User: The target is the ACT domain of homoserine dehydrogenase from Methylobacillus glycogenes: YLRLRAVDKPGVLADVTRILGDRQISIDAMIQKEPQEGEDQADIIILTHVTVEKNMDDAIAAIEALPAISGKVTRLRM

The starting binder is a nanobody: QVQLQESGGGLVQAGGSLRLSCAASGSISDDDVAGWYRQAPGKQREFVAISWDGLESYAGSVKGRFTISRDNAKNTVYLQMNSLEPEDTAVYYCNVNIDERPYWGQGTQVTVSA

Backbone model:
Amino acid sequence: YLRLRAVDKPGVLADVTRILGDRQISIDAMIQKEPQEGEDQADIIILTHVTVEKNMDDAIAAIEALPAISGKVTRLRM
Amino acid sequence: QVQLQESGGGLVQAGGSLRLSCAASGSISDDDVAGWYRQAPGKQREFVAISWDGLESYAGSVKGRFTISRDNAKNTVYLQMNSLEPEDTAVYYCNVNIDERPYWGQGTQVTVSA
């Protein structure tokens, strides 16, 4: 389970999913909330498959490094 | 700390319908992700449905047959299951993530006979 904020632009989700896929992290579900009026950022929830903790840590660091991602990625272990 | 209690499971014939309920002992808001998961004997727990801020997502195997809903005034999450198949047989667990903490119910058994 990951929660993040990103600039609502084409290609942002593709970058996030590529980073997860490169580290062999499967996505069970993804929801992106449309930005509210006047906002340019969206909240995104990604439900991931069970994975090795190191791979998830590496993926989070890479996602946080993306220019379109605002702040830190929140992770919940389920 | 929040406790979740599932109900509505049981035995049903293929093609039938069931509605699962998950009552929370604490408040749930639209920003709290709520979901349903299931685990068949000898298998890993699998994702069924999630609900967040009026949005929903479903596993491909249940899409079009199952509907997640919620009533935050009653602190309850629902799963409407239609067109049930024997492959839907599992223990169904509800999950709610509140203040970045996951809460799980103990599960309710759903059995679908041919």
């Amino acid at each position: 389970y990951l929660r993040l904020r990103a600039v609502d632009k084409p290609g942002v989700l593709a970058d996030v999913t590529r980073i997860l896929g490169d580290r062999q992290i499967s996505i069970d579900a993804m929801i992106q909330k449309e930005p509210q009026e006047g906002e340019d950022q969206a909240d995104i929830i990604i439900l991931t498959h069970v994975t090795v903790e190191k791979n998830m840590d590496d993926a989070i660091a890479a996602i946080e490094a993306l220019p379109a991602i605002s702040g830190k990625v929140t992770r919940l272990r389920m | 700390q929040v406790q979740l209690q599932e109900s509505g499971g049981g035995l049903v014939q293929a093609g039938g319908s069931l509605r699962l309920s998950c009552a929370a002992s604490g408040s749930i808001s639209d920003d709290d992700v709520a979901g349903w998961y299931r685990q068949a004997p000898g298998k890993q727990r699998e994702f069924v449905a999630i609900s967040w801020d009026g949005l929903e997502s479903y596993a491909g195997s249940v899409k079009g047959r199952f509907t997640i809903s919620r009533d935050n005034a009653k602190n309850t999450v629902y799963l409407q299951m239609n067109s049930l198949e024997p492959e839907d047989t599992a223990v169904y667990y509800c999950n709610v993530n509140i203040d970045e903490r996951p809460y799980w119910g103990q599960g309710t058994q759903v059995t679908v006979s041919a």

Where does it sit?

Model: It lies across the target's strands. Numbered sequentially along each chain, without an antibody scheme, binder CDR2 residues Ile50, Trp52, Leu55 and Ser57 surround target Ile31. Binder framework residues Tyr37 and Phe47 cover target Leu47, while CDR3 reaches target Thr74 and Leu76. Binder Asp31 and Asp53 form salt bridges with target Arg3 and Lys33, respectively. All structures and binding changes here are computed predictions, unconfirmed by measurement.

User: What happens with V33I and W52A?

Model: This variant underperforms in silico, so the starting design remains the parent, meaning the best so far. In the parent, CDR1 Val33 contacts target Tyr1 and Ile45, and binder Trp52 spans target Arg3, Ile31, Lys33, Asp43 and Ile45. The variant cannot be placed reliably, so contacts cannot show which substitution is responsible.

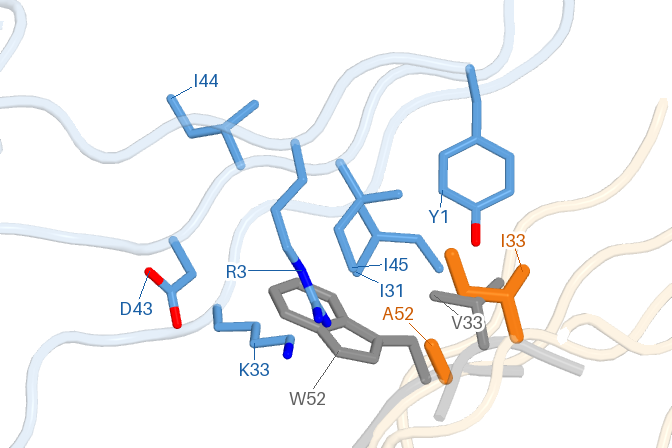
V33I and W52A, with old side chains gray and new ones orange, are shown near blue target residues including Tyr1, Ile31 and Ile45. Dashes in these pictures mark polar contacts in a single prediction; the discussion ignores those that don't recur across predictions.

User: What about S57D with E100D?

Model: The prediction is about level, and the parent stays. Binder residue 57 trades target Ile31 for Ala29 and a hydrogen bond to the Met30 backbone. In CDR3, the shorter Asp100 largely withdraws from target Thr74 and Leu76. A gain and a loss may cancel.

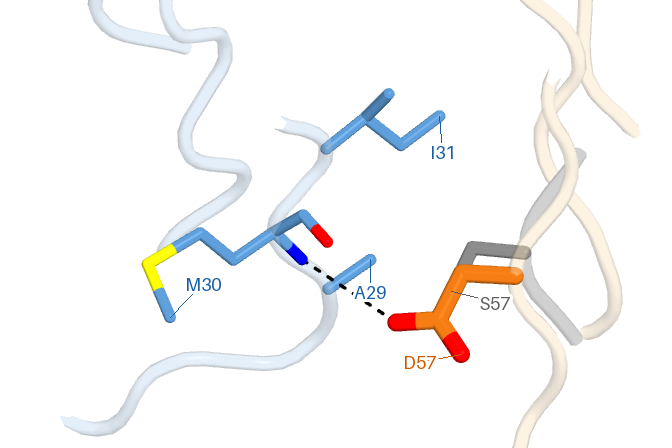
S57D is shown beside target Ala29, Met30 and Ile31.

User: And N95F, N97I and E100D in CDR3?

Model: The modelled interface improves, and this variant becomes the parent. Binder Phe95 rests against target Met78, which asparagine only grazed. Binder Ile97 keeps target Leu76 and adds Tyr1 and Met78. Binder Asp100 takes over the salt bridge to target Arg3, while binder Asp31 switches to target Lys33. Nonpolar side chains plausibly suit this greasy patch better than amides, though no substitution is isolated.

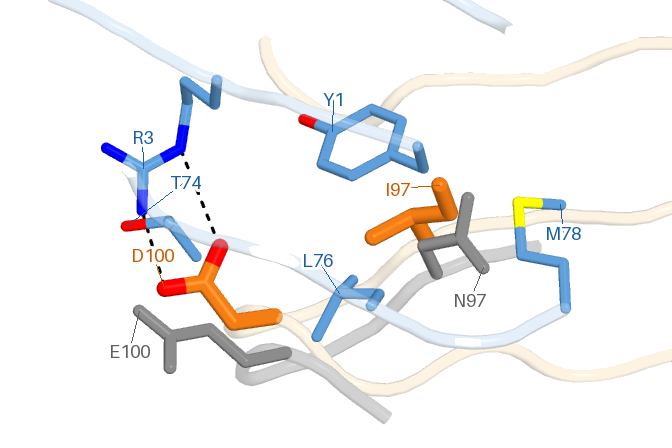
N97I and E100D are shown with target Tyr1, Arg3, Thr74, Leu76 and Met78.

User: How does S51G fare?

Model: The calculation shows no real preference, so serine stays. Neither residue at this CDR2 position makes lasting contact with the target.

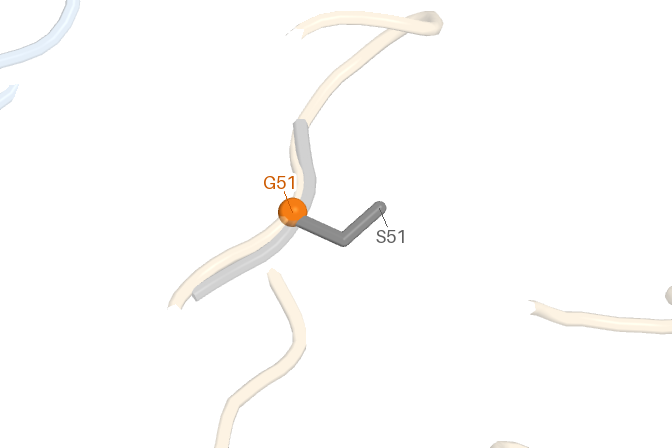
S51G is shown with no target residue close enough to draw.

User: What do F95N, I97V and D100E do?

Model: This variant is expected to be a weaker binder and is set aside. Binder Asn95 nearly loses target Met78, although Val97 keeps the partners of isoleucine. Binder Glu100 touches target Thr74 instead of Leu76 and cedes target Arg3 to binder Asp31. Thinner hydrophobic cover, rearranged charges or both could be responsible.

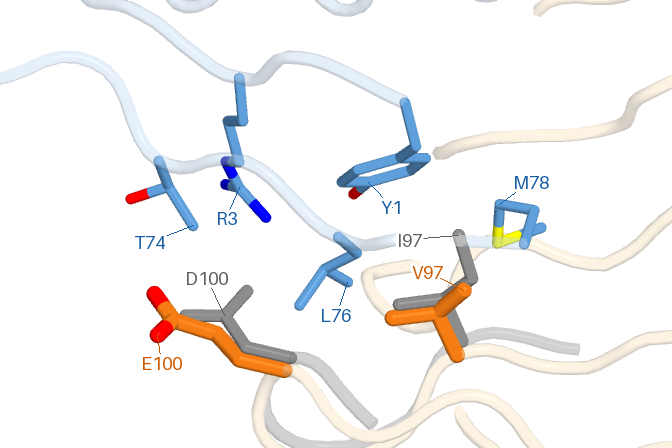
I97V and D100E appear with target Tyr1, Arg3, Thr74, Leu76 and Met78.

User: How about I50L, S57G and D100Y?

Model: The calculation disfavors them, and the parent stands. Binder Leu50 contacts target Ile31 and Leu47 as isoleucine did, but binder Gly57, lacking a side chain, hardly reaches that Ile31. Binder Tyr100 lies against target Thr74 and cannot form a salt bridge with Arg3. Either loss might matter, as might leucine's different shape.

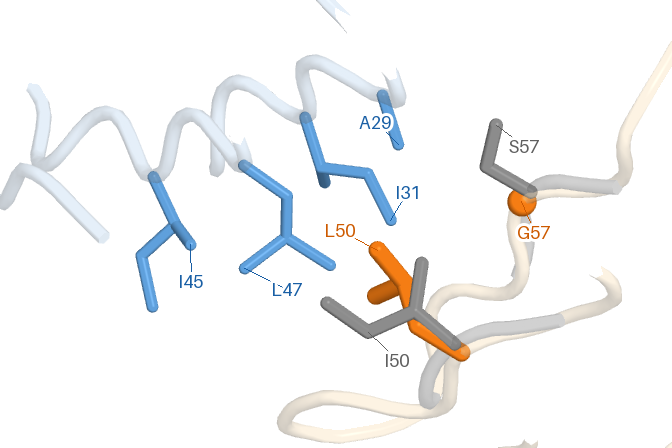
I50L and S57G appear with target Ala29, Ile31, Ile45 and Leu47.

User: What comes of D30Y and S57Q?

Model: Predicted binding is about the same, and neither is kept. Binder position 30, in CDR1, has no persistent partner either way. Binder Gln57 retains target Ile31 and adds Ala29 and a hydrogen bond to the Met30 backbone, without evident benefit.

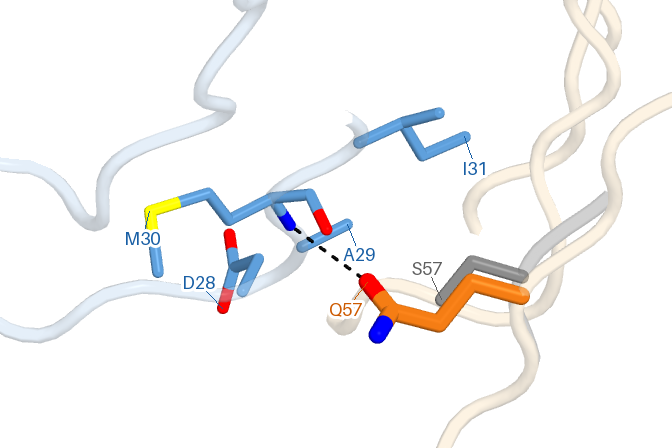
S57Q is drawn with target Asp28, Ala29, Met30 and Ile31.

User: And W52F, L55H and F95I?

Model: The modelled interface deteriorates, so the parent is retained. Binder Phe52 no longer reaches target Asp43, and binder His55 keeps target Ile31 but loses Lys33. Binder Ile95 still meets target Met78, yet binder Ile97 and Asp100 slip off target Met78 and Leu76, respectively. With losses in both CDR2 and CDR3, the cause is unresolved.

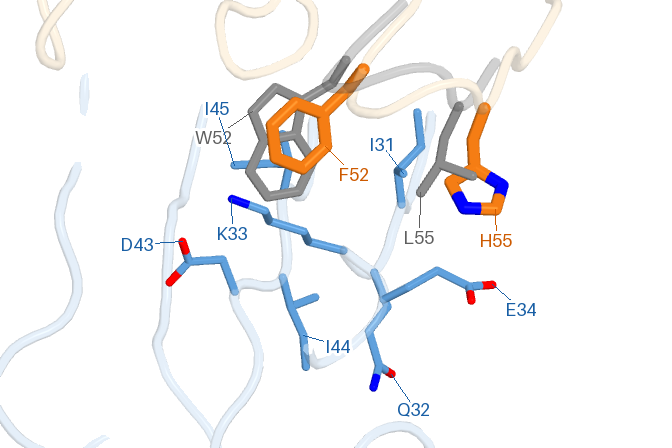
W52F and L55H are drawn near target Ile31, Lys33, Asp43 and Ile45.

User: What is the effect of I97V with D100F?

Model: The pair underperforms in silico and is dropped. The smaller binder Val97 holds only target Tyr1, releasing Leu76 and Met78. Binder Phe100 covers target Thr74 and Leu76 but gives up the Arg3 salt bridge. Binder Asp31 picks that up, apparently without making up for the changes in CDR3.

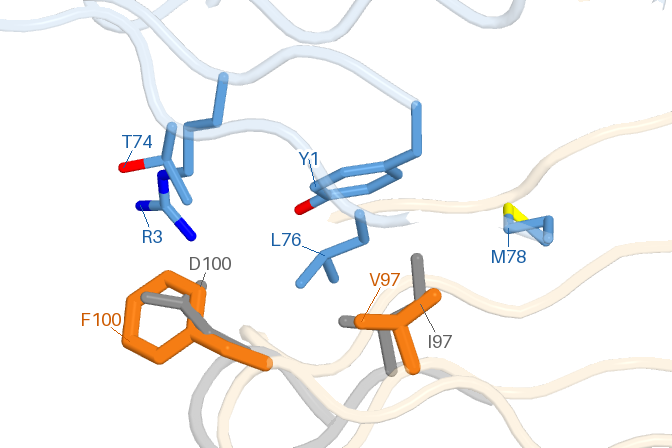
I97V and D100F are shown among target Tyr1, Arg3, Thr74, Leu76 and Met78.

User: How do W52V, S57V and D100W compare?

Model: A weaker binder is expected, so nothing carries forward. Binder Val52 keeps target Ile31 and Ile45 but loses Lys33 and Asp43, while binder Val57 adds target Ala29. Binder Trp100 leans on target Tyr1, Arg3 and Thr74 with no charge to offer, and binder Asp31 loses its pairing with target Lys33. The lost salt bridges may outweigh the added packing.

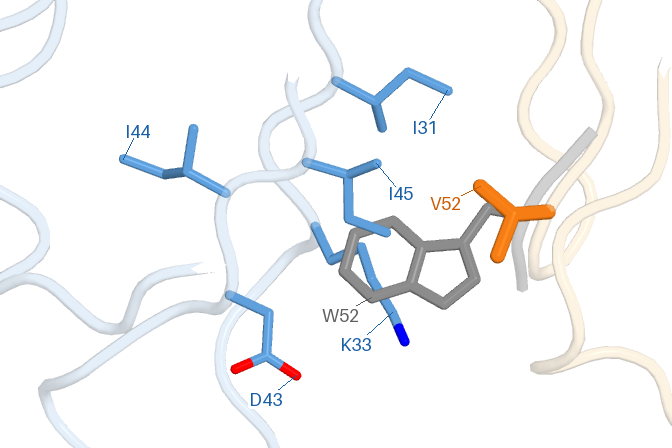
W52V appears beside target Ile31, Lys33, Asp43 and Ile45.

User: What about I50W and F95M?

Model: This variant is strongly disfavored by the calculation, and the parent stays. The parent's Ile50 sits against target Ile31 and Leu47, and its Phe95 against target Met78. No dependable arrangement emerges for the variant. Tryptophan may be too bulky at position 50, but that is an inference, and the methionine could contribute.

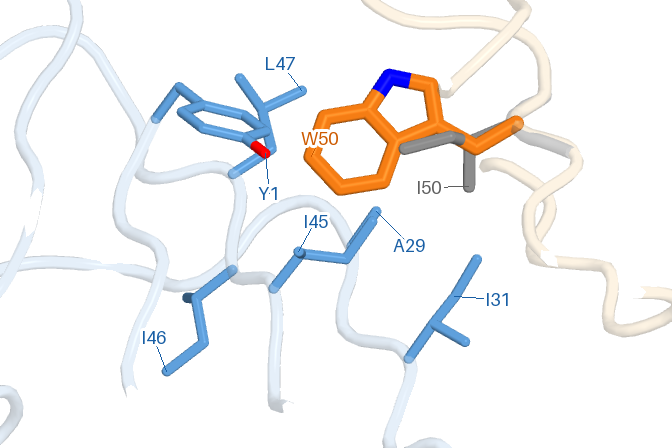
I50W is drawn near target Ala29, Ile31, Ile45 and Leu47.

User: And F95N alone?

Model: It performs about equally in silico, and the binder keeps Phe95. Asparagine only brushes target Met78, but binder Tyr37 gains contact there, perhaps compensating. The ring therefore seems dispensable, which points toward positions 97 and 100 in the earlier CDR3 gain.

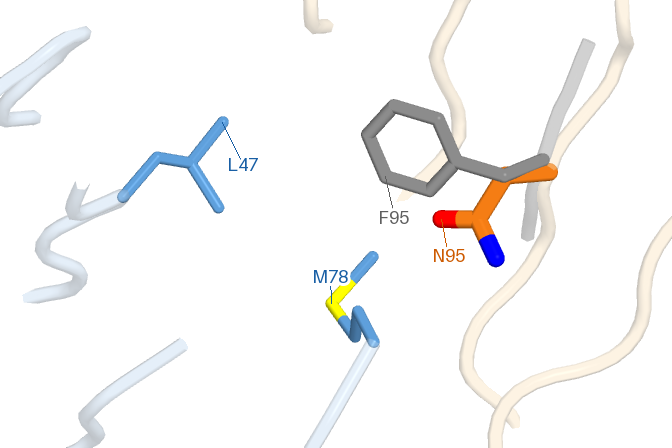
F95N is shown with target Leu47 and Met78.

User: What happens with S57D and P102L?

Model: The calculation favors this variant, making it the new parent. Binder Asp57 again exchanges target Ile31 for Ala29 and a hydrogen bond to the Met30 backbone. In CDR3, Leu102 settles against target Met78, whereas proline only skimmed Leu76, Arg77 and Met78. A carboxylate can accept a backbone hydrogen bond, and leucine suits methionine's nonpolar side chain, so either could help.

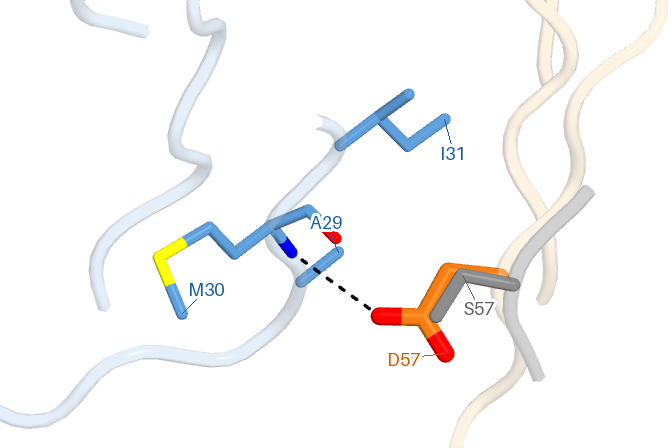
S57D appears with target Ala29, Met30 and Ile31.

User: How about D57S with D100E?

Model: The modelled interface holds about level, leaving the parent in place. Binder Ser57 gives up the backbone hydrogen bond and returns to target Ile31. Binder Glu100 hydrogen-bonds to target Thr74, while target Arg3 passes to binder Asp31. This hints that binder Leu102 matters more than Asp57, though neither is tested alone.

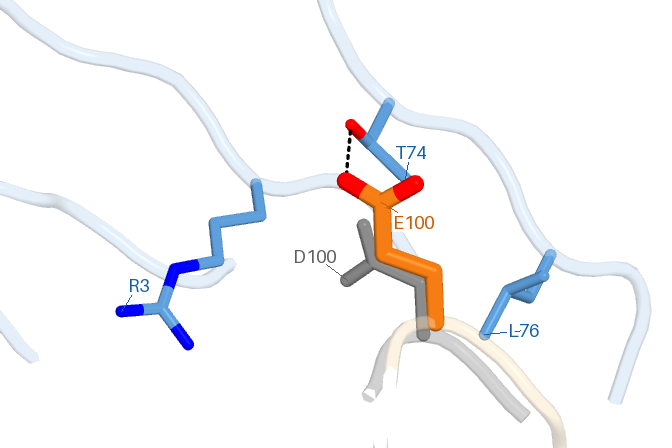
D100E is drawn with target Arg3, Thr74 and Leu76.

User: And W52A alone?

Model: It outperforms the parent in silico and replaces it. Binder Trp52 contacts target Ile31, Lys33, Asp43 and Ile45, a surface alanine scarcely reaches. Binder Asp31 exchanges its salt bridge with target Lys33 for a backbone hydrogen bond. The contacts do not readily explain the gain; removing bulk may let neighboring loops settle. Earlier variants that shrank this residue had other substitutions and different parents, which may account for their losses.

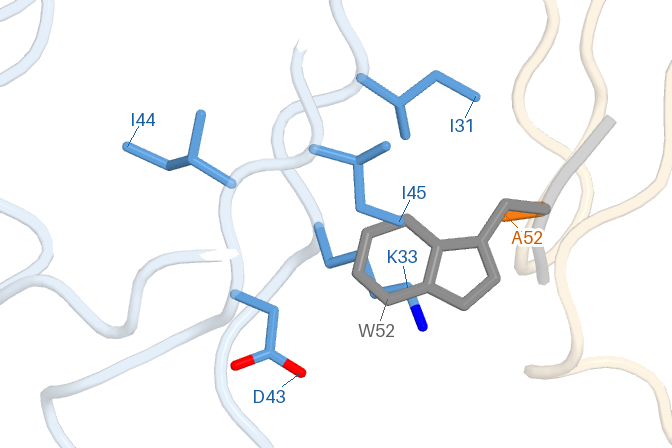
W52A is shown near target Ile31, Lys33, Asp43 and Ile45.

User: What do V33T and D100P give?

Model: They give what is expected to be a weaker binder, and are discarded. Binder residue 33 stays at the fringe of target Tyr1 and Ile45. Binder Pro100 loses target Arg3 and Thr74 and only grazes Leu76, although binder Asp99 takes up the salt bridge. Proline may also constrain the loop unfavorably, and a cost from the more polar threonine cannot be excluded.

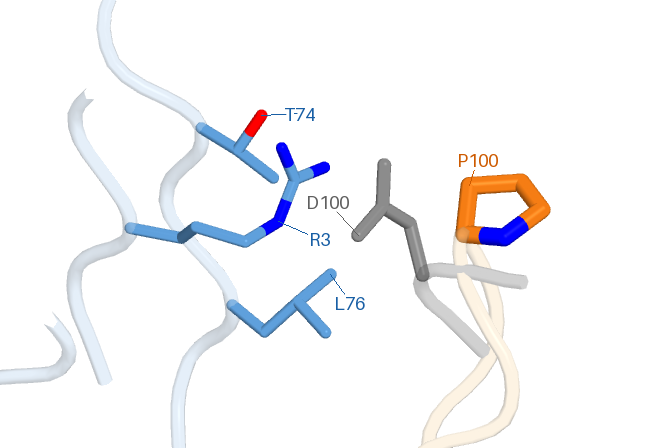
D100P appears beside target Arg3, Thr74 and Leu76.

User: How does L55I fare?

Model: The prediction hardly moves, so leucine stays. Both side chains at this CDR2 position rest on target Ile31, consistent with their similar size and nonpolar character.

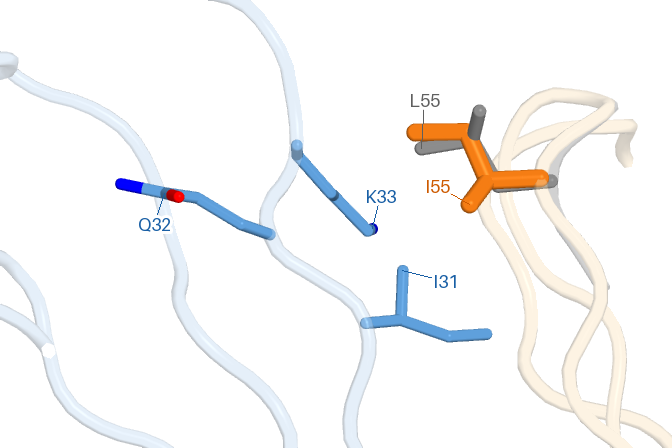
L55I is drawn with target Ile31, Gln32 and Lys33.

User: Which design is best overall?

Model: The one carrying W52A, S57D, N95F, N97I, E100D and P102L is expected to be a far stronger binder than the start, and its interface is modelled with confidence. Its sequence is: QVQLQESGGGLVQAGGSLRLSCAASGSISDDDVAGWYRQAPGKQREFVAISADGLEDYAGSVKGRFTISRDNAKNTVYLQMNSLEPEDTAVYYCFVIIDDRLYWGQGTQVTVSA

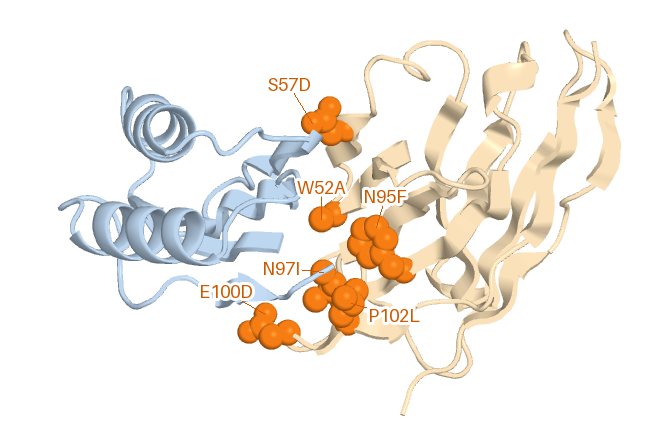
The final complex shows the target in pale blue and the binder in pale orange, with side chains that differ from the start as orange spheres.

User: What does this target want from a binder?

Model: The predictions favor nonpolar cover over its exposed hydrophobic side chains. Binder Ile97 meets target Tyr1 and Leu76, while binder Leu102 joins Tyr37, Phe95 and Trp104 around target Met78. Binder Phe47, Ile50 and Leu55 cover the patch formed by target Ala29, Ile31 and Leu47. Nearby, at binder position 52, alanine is favored over tryptophan in this background, the only gain traced to a single substitution.

They also favor an acidic residue at binder position 100, near target Arg3 and Thr74. Aspartate forms the salt bridge, and glutamate is tolerated in one combination. Binder position 57 appears permissive, accepting serine, aspartate or glutamine, while position 55 accepts isoleucine and 95 accepts asparagine.

The calculations disfavor variants with aromatics or proline at binder position 100, valine at 97, or replacements for binder Val33 or Ile50, above all the variant with tryptophan at 50. Each of those comes with other substitutions, so they are cautions drawn from combinations.